# Notes on a Minibinder Against a Mycobacterial DUF732 Domain

The target is a DUF732 domain-containing protein from Mycobacteriaceae.

Target sequence: MAVSLGVLTGAQPAWADMTQEDYKFLTTLESIGWTIHDPAVLISQGHMVCNEGLAHGVSWLEMRSTLMGYGYSRDDASLLIHNAVLAYCPTYSHVSDEIYEDLMGGGR

Starting design, a minibinder: MDIFRVNLEPLRELLKTTDEKTALQYIKYSVRYRLKRLAEQSDIISEEEAEEAAREFAERIDELAREGLSLEEIYRRVMEEARERYFR

Predicted complex (target, then binder):
């Protein structure tokens, strides 16, 4: 019995690979006003924030710098992290609170 | 093109999976993003004026929430107020 036979031969629409969390992540960025040209890249970077960044003790400020090195503005990098936390790792919701204060309440 | 055009569908999807505090933050982020875009695409306001206006609208959003308006009403109202302020 080939357990993964359907996987090997399956037709795959791009959105069939999206989880509910992926959909939430992209939809919240769109609600802010983003135009999403490459959703796979954004999803990958959202997972990286949670799984390779915050879970390993990397501060969100360091992750912002990394994302800015990829070409994101400071604001866009901050919003990406905020939304990745809420979609993929909500146990880190305090990070999203800090980002909100930095963007909206800190007066910078 | 109307930079303050209201589209409620993403907000409605957000509300299914998040709390009111977070939804208010997204409305504030949406206004901020559009103001920054207005500053980039026109001479109507500077980037610094967009930052100041974003904070003013964030306070306005909190004020409307304290008055008991629903999140959809707040979103519509603040976008209309922004449109009137910059596109009269």

Every structure and every binding outcome in these notes was computed by a structure prediction model; none was measured.

## 1. Y29F

The starting design was the first working design. Its Tyr29, on the second helix, packed against the target's Ile32, Leu79, His82, Tyr100, Leu103 and Met104. The mutation Y29F removed only the hydroxyl.

Flag on Y29F: possible no-op for predicted affinity. Phe29 kept all six contacts, probably because the aromatic ring did the packing and the hydroxyl had no hydrogen bond to lose. The working design stayed unchanged.

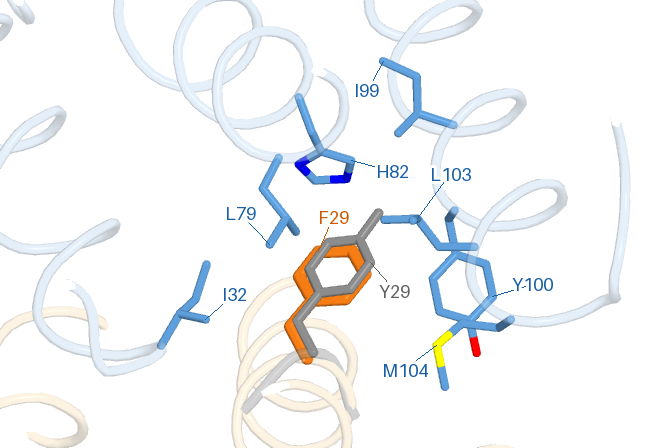
Close-up of Y29F, with the old side chain in gray, the new one in orange and target residues including Ile32, His82, Tyr100 and Met104 in blue. Each close-up shows one of several predicted models, with close polar atoms joined by dashes; some don't hold up in repeat predictions, and the text doesn't count them.

## 2. R55Q

Arg55 sat on the binder's third helix and made only slight contact with the target's Met104. The mutation R55Q replaced its positive charge with a neutral, polar amide.

When R55Q was introduced, the complex with the target was predicted to be far weaker. Gln55 had no well-defined placement in the model. So large a loss is not explained by the one faint contact that Arg55 had made. The variant was set aside.

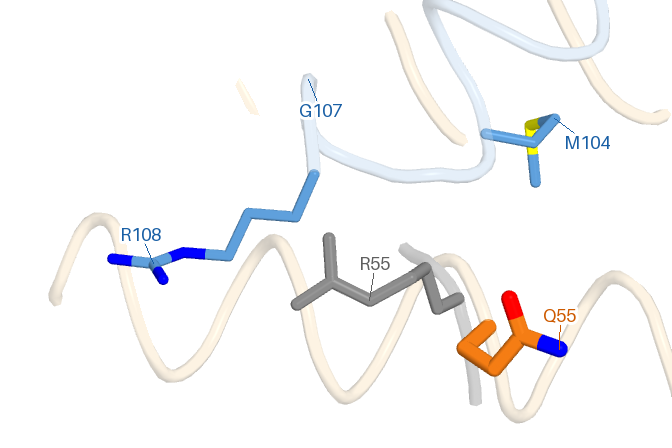
Close-up of R55Q near the target's Met104, Gly107 and Arg108.

## 3. Q25R

Gln25, on the second helix, packed against the target's Tyr100. The mutation Q25R put a longer, positively charged side chain there.

The predicted grip of the Q25R variant on the target tightened plainly, and the variant became the working design. Arg25 still packed on Tyr100 and added a salt bridge with the target's Asp97. The binder's Lys21 lost its own salt bridge with Asp97, and Arg32 lost its packing on Met104. The likely benefit was a charge partner for Asp97 that could also lie against an aromatic ring.

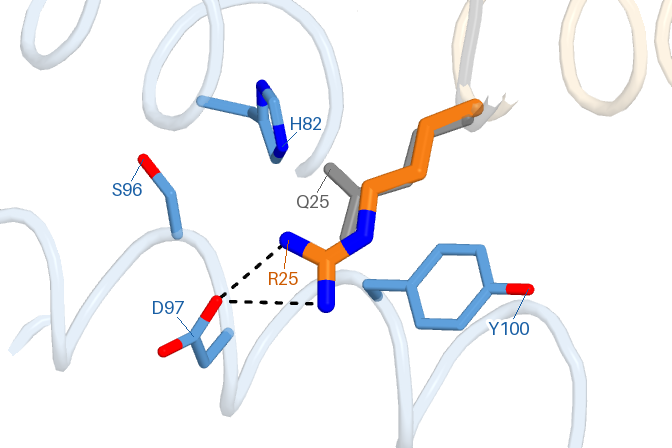
Close-up of Q25R, with the target's His82, Ser96, Asp97 and Tyr100.

## 4. R25H and Y29L

Two second-helix mutations came together. Arg25 held the salt bridge with the target's Asp97 and packed on Tyr100. Tyr29 packed on Ile32, Leu79, His82, Tyr100, Leu103 and Met104, and in this working design also hydrogen-bonded to His82.

Flag on R25H with Y29L: possible affinity loss, a plain one in the prediction. His25 kept Tyr100 but not Asp97, while Leu29 lost Ile32 and the hydrogen bond. The binder's Thr17 also let go of the target's Lys24. Losing polar partners at both positions probably hurt, though the pair cannot be separated. The working design was kept.

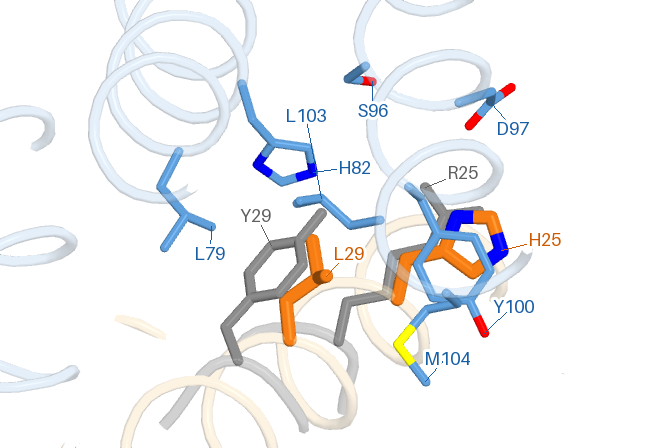
Close-up of R25H and Y29L, with target residues including Leu79, His82, Asp97 and Tyr100.

## 5. E9R and P10A

These mutations were neighbors on the binder's first helix. Glu9 had no steady contact with the target, and Pro10 packed on the target's Ser31.

When E9R and P10A were introduced, the complex with the target was predicted to be far tighter, and the variant became the working design. Arg9 formed a salt bridge with the target's Glu30, and Ala10 packed on Glu30 and Ser31. Elsewhere, the binder's Leu14 packed on Ser31, Thr18 packed on Leu86, and Lys21 regained its salt bridge with Asp97. Turning a negative charge positive opposite Glu30 probably helped, but the share owed to each mutation is unknown.

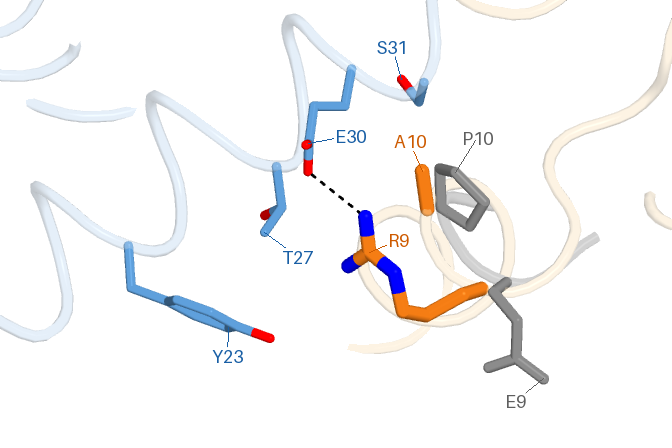
Close-up of E9R and P10A, with the target's Tyr23, Thr27, Glu30 and Ser31.

## 6. L14A and Y33H

Leu14, on the first helix, packed on the target's Thr28 and Ser31. Tyr33, on the second, packed on Ile32, Gly33 and Trp34. The first mutation cut away most of a greasy side chain; the second exchanged one aromatic ring for a smaller, more polar one.

The grip of the L14A and Y33H variant on the target neither tightened nor loosened appreciably in the prediction. Ala14 only grazed the target, and His33 kept Ile32 and Gly33 but not Trp34. The binder's Thr18 and Thr22 also lost Leu86. The contacts alone would have suggested some cost, and they do not explain why none appeared. The working design was retained.

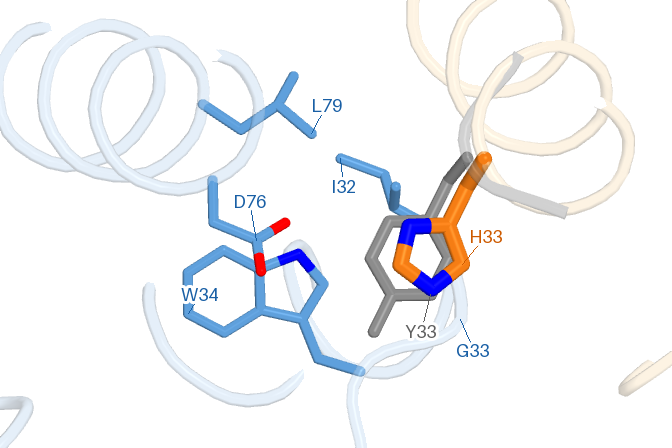
Close-up of Y33H, with the target's Ile32, Gly33, Trp34, Asp76 and Leu79.

## 7. Y29L and E51Y

Tyr29 again packed on the target's Ile32, Leu79, His82, Tyr100 and Leu103, with a hydrogen bond to His82. Glu51, on the third helix, sat close to the target's Asp75, a pairing of like charges.

Flag on Y29L with E51Y: possible affinity loss, and a large one by prediction. Leu29 gained Met104 but lost Ile32 and the hydrogen bond, while Tyr51 packed on Gly107. The binder's Arg9 also lost its salt bridge with Glu30, although Arg25 gained one with Glu101. Losing the Glu30 pairing may have contributed; neither mutation can be blamed alone. The variant was dropped.

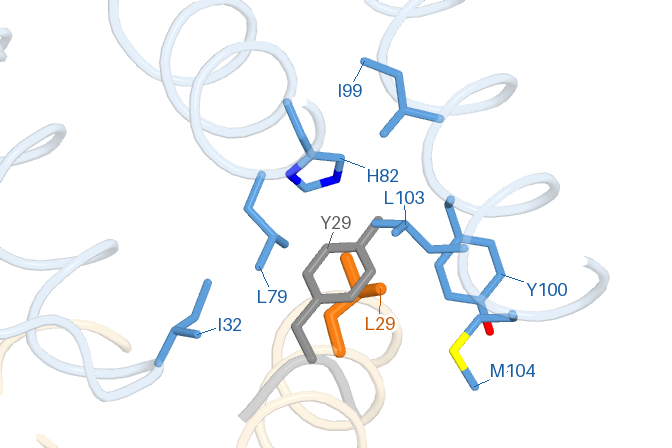
Close-up of Y29L, with target residues including Ile32, His82, Tyr100 and Leu103.

## 8. R32L and E51Y

Arg32, on the second helix, made a salt bridge with the target's Asp75, hydrogen-bonded to the backbone of Leu103 and packed on that residue. Glu51 was again the like-charged neighbor of Asp75.

When R32L and E51Y were introduced, the complex with the target was predicted to be weaker. Leu32 merely brushed Met104. Tyr51 did hydrogen-bond to Asp75 and pack on it, but the binder's Lys21 lost its salt bridge with Asp97. An uncharged leucine cannot pair with Asp75, which probably mattered, though the two mutations were not separated here. The working design stood.

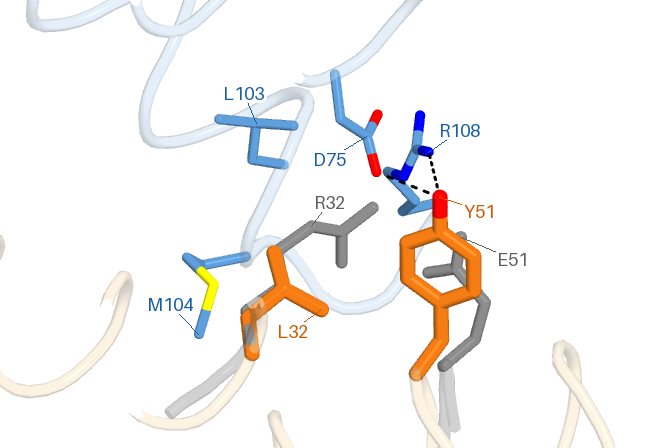
Close-up of R32L and E51Y, with the target's Asp75, Leu103, Met104 and Arg108.

## 9. E13A and Y26I

Glu13, on the first helix, packed on the target's Tyr23. Tyr26, on the second, packed on Thr28, Ile32, His82, Asn83 and Leu86, with hydrogen bonds to His82 and Asn83.

The predicted grip of the E13A and Y26I variant on the target loosened greatly. The binder settled in a different pose, where Ile26 packed on Asp75 and Leu103 and Ala13 scarcely met Arg108. Isoleucine has neither the ring nor the hydroxyl of tyrosine, which may be why the original arrangement was not kept. The variant was not carried forward.

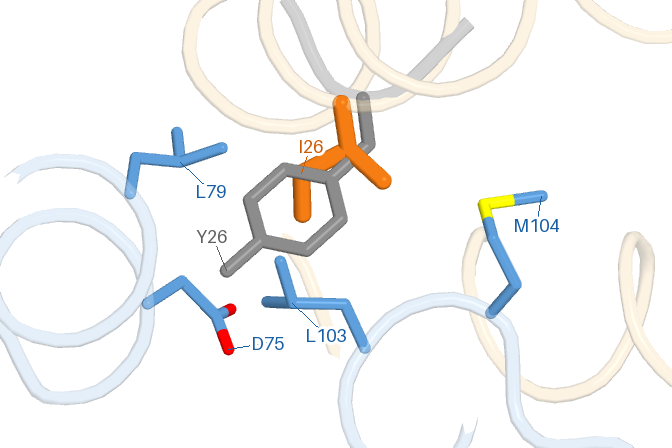
Close-up of Y26I, with the old binder laid onto the new pose, near the target's Asp75, Leu79, Leu103 and Met104.

## 10. A58P

Ala58, on the third helix, made only marginal contact with the target's Met104. The mutation A58P placed a proline within that helix.

Flag on A58P: possible affinity loss, plain in the prediction. Pro58 packed on Met104 more firmly than alanine had, yet three contacts elsewhere disappeared: the binder's Leu14 with Ser31, Thr18 with Leu86, and Lys21 with Asp97. Proline tends to disrupt helices, so a disturbed scaffold may have outweighed the local gain. The working design was kept.

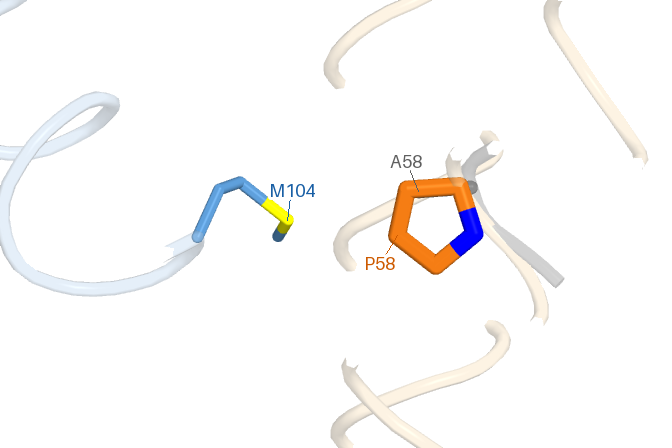
Close-up of A58P beside the target's Met104.

## 11. S30H and Y33F

Both mutations lay on the second helix. Ser30 hydrogen-bonded to the backbone of the target's Ser31 and Ile32 and packed on Ile32. Tyr33 packed on Ile32, Gly33 and Trp34.

When S30H and Y33F were introduced, the complex with the target was predicted to be far weaker. His30 kept the bond to Ser31 and the packing but lost the bond to Ile32; Phe33 kept Gly33 and Trp34. The binder's Arg9 also lost its salt bridge with Glu30, a plausible part of the cost. The mutations were not separated, and the variant was rejected.

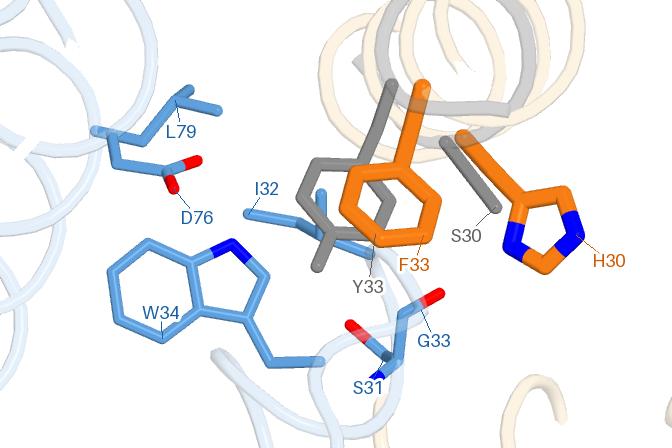
Close-up of S30H and Y33F, with target residues including Ser31, Ile32, Gly33 and Trp34.

## 12. Y33H

Here Y33H was tried alone. Tyr33 packed on the target's Ile32, Gly33 and Trp34.

The predicted grip of the Y33H variant on the target neither tightened nor loosened to any real extent. His33 kept Ile32 and Gly33 and gave up Trp34. A smaller aromatic ring seems to have been enough to hold the place. The working design remained as it was.

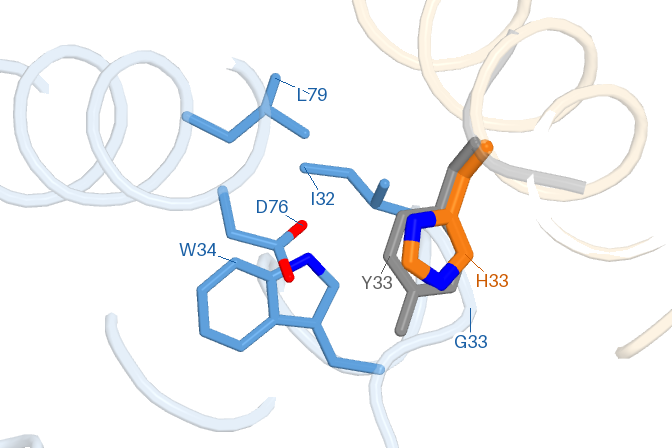
Close-up of Y33H alone, with the target's Ile32, Gly33, Trp34, Asp76 and Leu79.

## 13. E51Y

This variant isolated E51Y. Glu51 sat near the target's Asp75, negative beside negative, so the mutation removed an apparent repulsion.

Flag on E51Y: possible affinity loss, again a plain one by prediction. Tyr51 made only faint contact with the target's Asp102, Leu103 and Gly106. The bulky ring evidently found no firm packing partner, but the contacts do not fully explain why relieving the like charges failed to help. Glu51 stayed in the working design.

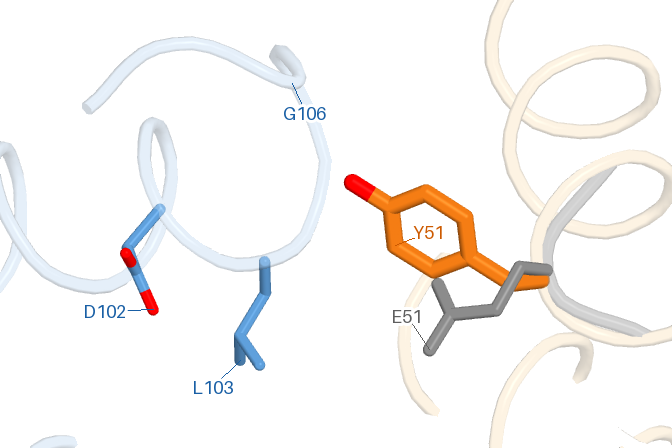
Close-up of E51Y, with the target's Asp102, Leu103 and Gly106.

## 14. Y33S

Tyr33 was changed once more, now to a small, polar serine. The tyrosine's partners were the target's Ile32, Gly33 and Trp34.

When Y33S was introduced, the complex with the target was predicted to be weaker. Ser33 hardly reached Ile32 and Trp34, and the binder's Ser30 lost its hydrogen bond to the backbone of Ile32. Serine is probably too small to replace the ring's packing. The tyrosine was retained.

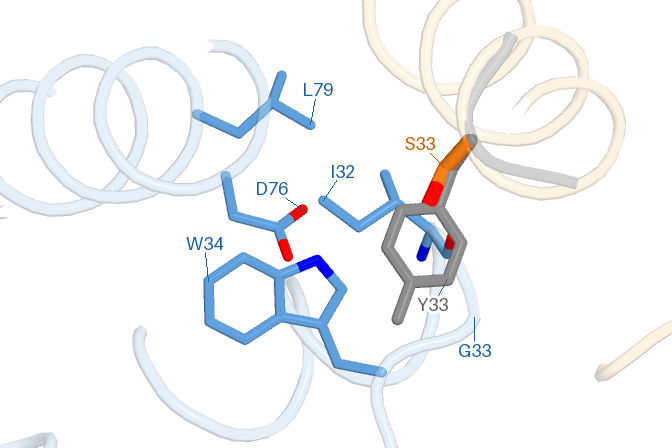
Close-up of Y33S, with the target's Ile32, Gly33, Trp34, Asp76 and Leu79.

## 15. E13D

Glu13, on the first helix, packed on the target's Tyr23. The mutation E13D kept the charge but shortened the side chain by one carbon.

The predicted grip of the E13D variant on the target loosened plainly. Asp13 lost Tyr23 and only skimmed Thr27, while the binder's Ala10 lost Glu30 and Thr18 lost Leu86. Because the charge was unchanged, the shorter reach is the likelier cause. The working design was unchanged.

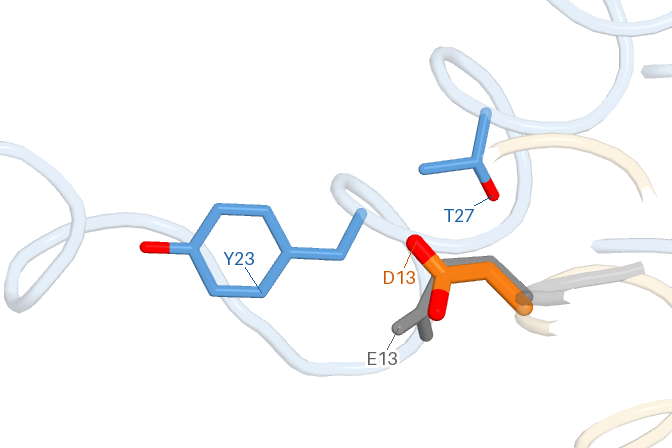
Close-up of E13D, with the target's Tyr23 and Thr27.

## 16. R25F and Y26D

Arg25 made the salt bridge with the target's Asp97 and packed on Tyr100. Its neighbor Tyr26 packed on Thr28, Ile32, His82, Asn83 and Leu86 and hydrogen-bonded to His82 and Asn83.

Flag on R25F with Y26D: possible affinity loss, a large one in the prediction. Phe25 kept Tyr100 but could not pair with Asp97, and Asp26 had only weak contact with Thr28, Ile32 and Asn83. A small, charged side chain probably suits that partly greasy pocket poorly, though the mutations were tested only together. Neither was adopted.

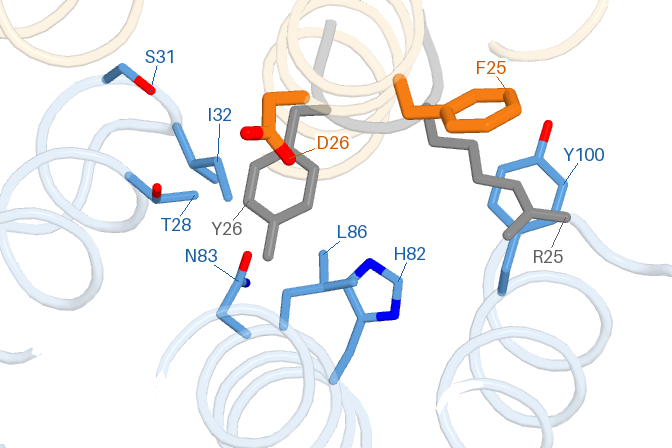
Close-up of R25F and Y26D, with target residues including Ile32, His82, Asn83 and Tyr100.

## 17. T17D and R34M

Thr17, at the end of the first helix, packed on the target's Lys24 and hydrogen-bonded to it through its own backbone. Arg34, on the second helix, had only a trace of contact with Ile32.

When T17D and R34M were introduced, the complex with the target was predicted to be far weaker. Neither new side chain made a steady contact, even though Asp17 carried the charge opposite to that of Lys24. The binder's Thr18 and Thr22 lost Leu86, and Lys21 lost its salt bridge with Asp97. These wider losses fit the outcome but do not show which mutation caused it. The working design was kept.

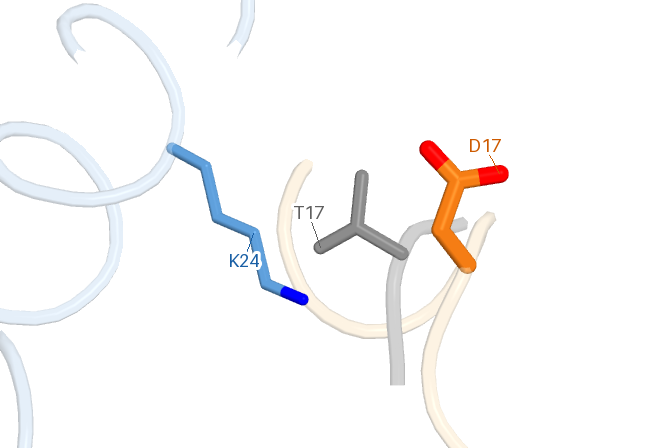
Close-up of T17D beside the target's Lys24.

## 18. R32Y and Y33F

Arg32 paired with the target's Asp75, hydrogen-bonded to the backbone of Leu103 and packed on that residue. Tyr33 packed on Ile32, Gly33 and Trp34.

The predicted grip of the R32Y and Y33F variant on the target loosened greatly. Tyr32 hydrogen-bonded to Asp75 and packed on it and on Met104, while Phe33 kept its partners and added Leu79. The binder's Leu14 and Thr18 lost Ser31 and Leu86. Giving up the positive charge opposite Asp75 is a likely contributor, but the pair was not separated. The variant was not carried forward.

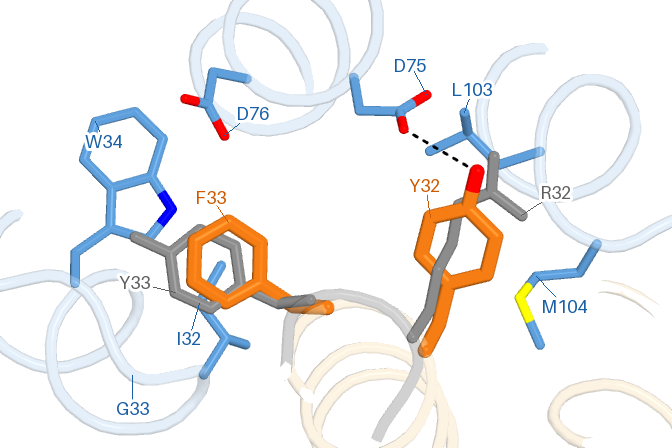
Close-up of R32Y and Y33F, with target residues including Ile32, Trp34, Asp75 and Met104.

## The final design

The best design overall was the one reached with E9R and P10A: the starting design plus Q25R, E9R and P10A. Its predicted binding was far better than that of the start.

Final design: MDIFRVNLRALRELLKTTDEKTALRYIKYSVRYRLKRLAEQSDIISEEEAEEAAREFAERIDELAREGLSLEEIYRRVMEEARERYFR

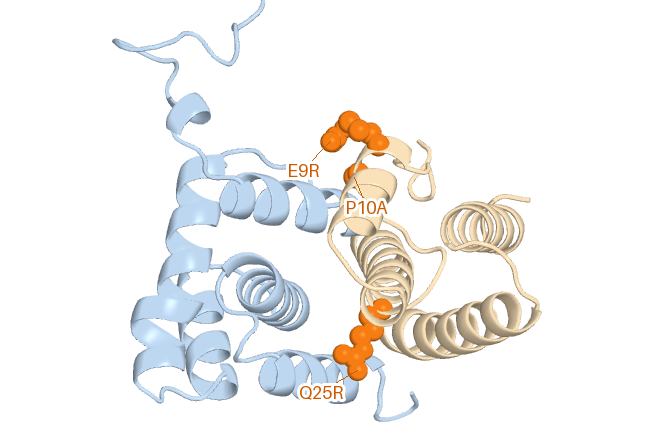
The whole final complex, with the target in pale blue, the binder in pale orange and the side chains that differ from the start as orange spheres.

## What this target wants from a binder

The predictions favor positive side chains opposite the target's acidic residues. Arginine at binder position 25 suits Asp97 and Tyr100 together, the clearest single gain. Arginine at 9 suits Glu30, though it was tested only alongside alanine at 10. Arginine at 32 pairs with Asp75; both uncharged replacements accompanied losses, but never alone.

The second helix also needs aromatic side chains. Position 26 appears to want tyrosine, which packs and hydrogen-bonds around His82 and Asn83; isoleucine and aspartate each came with large losses, always in company. Position 29 accepted phenylalanine in the starting design, whereas leucine appeared only in losing pairs. Position 33 tolerates histidine but not serine, and phenylalanine there was never isolated.

On the first helix, glutamate at 13 is favored over the shorter aspartate. On the third, the predictions advise against glutamine at 55, proline at 58 and tyrosine at 51, even though Glu51 sits near the like-charged Asp75. Some of the largest losses came from residues with little direct contact, so a quiet position is not necessarily a free one.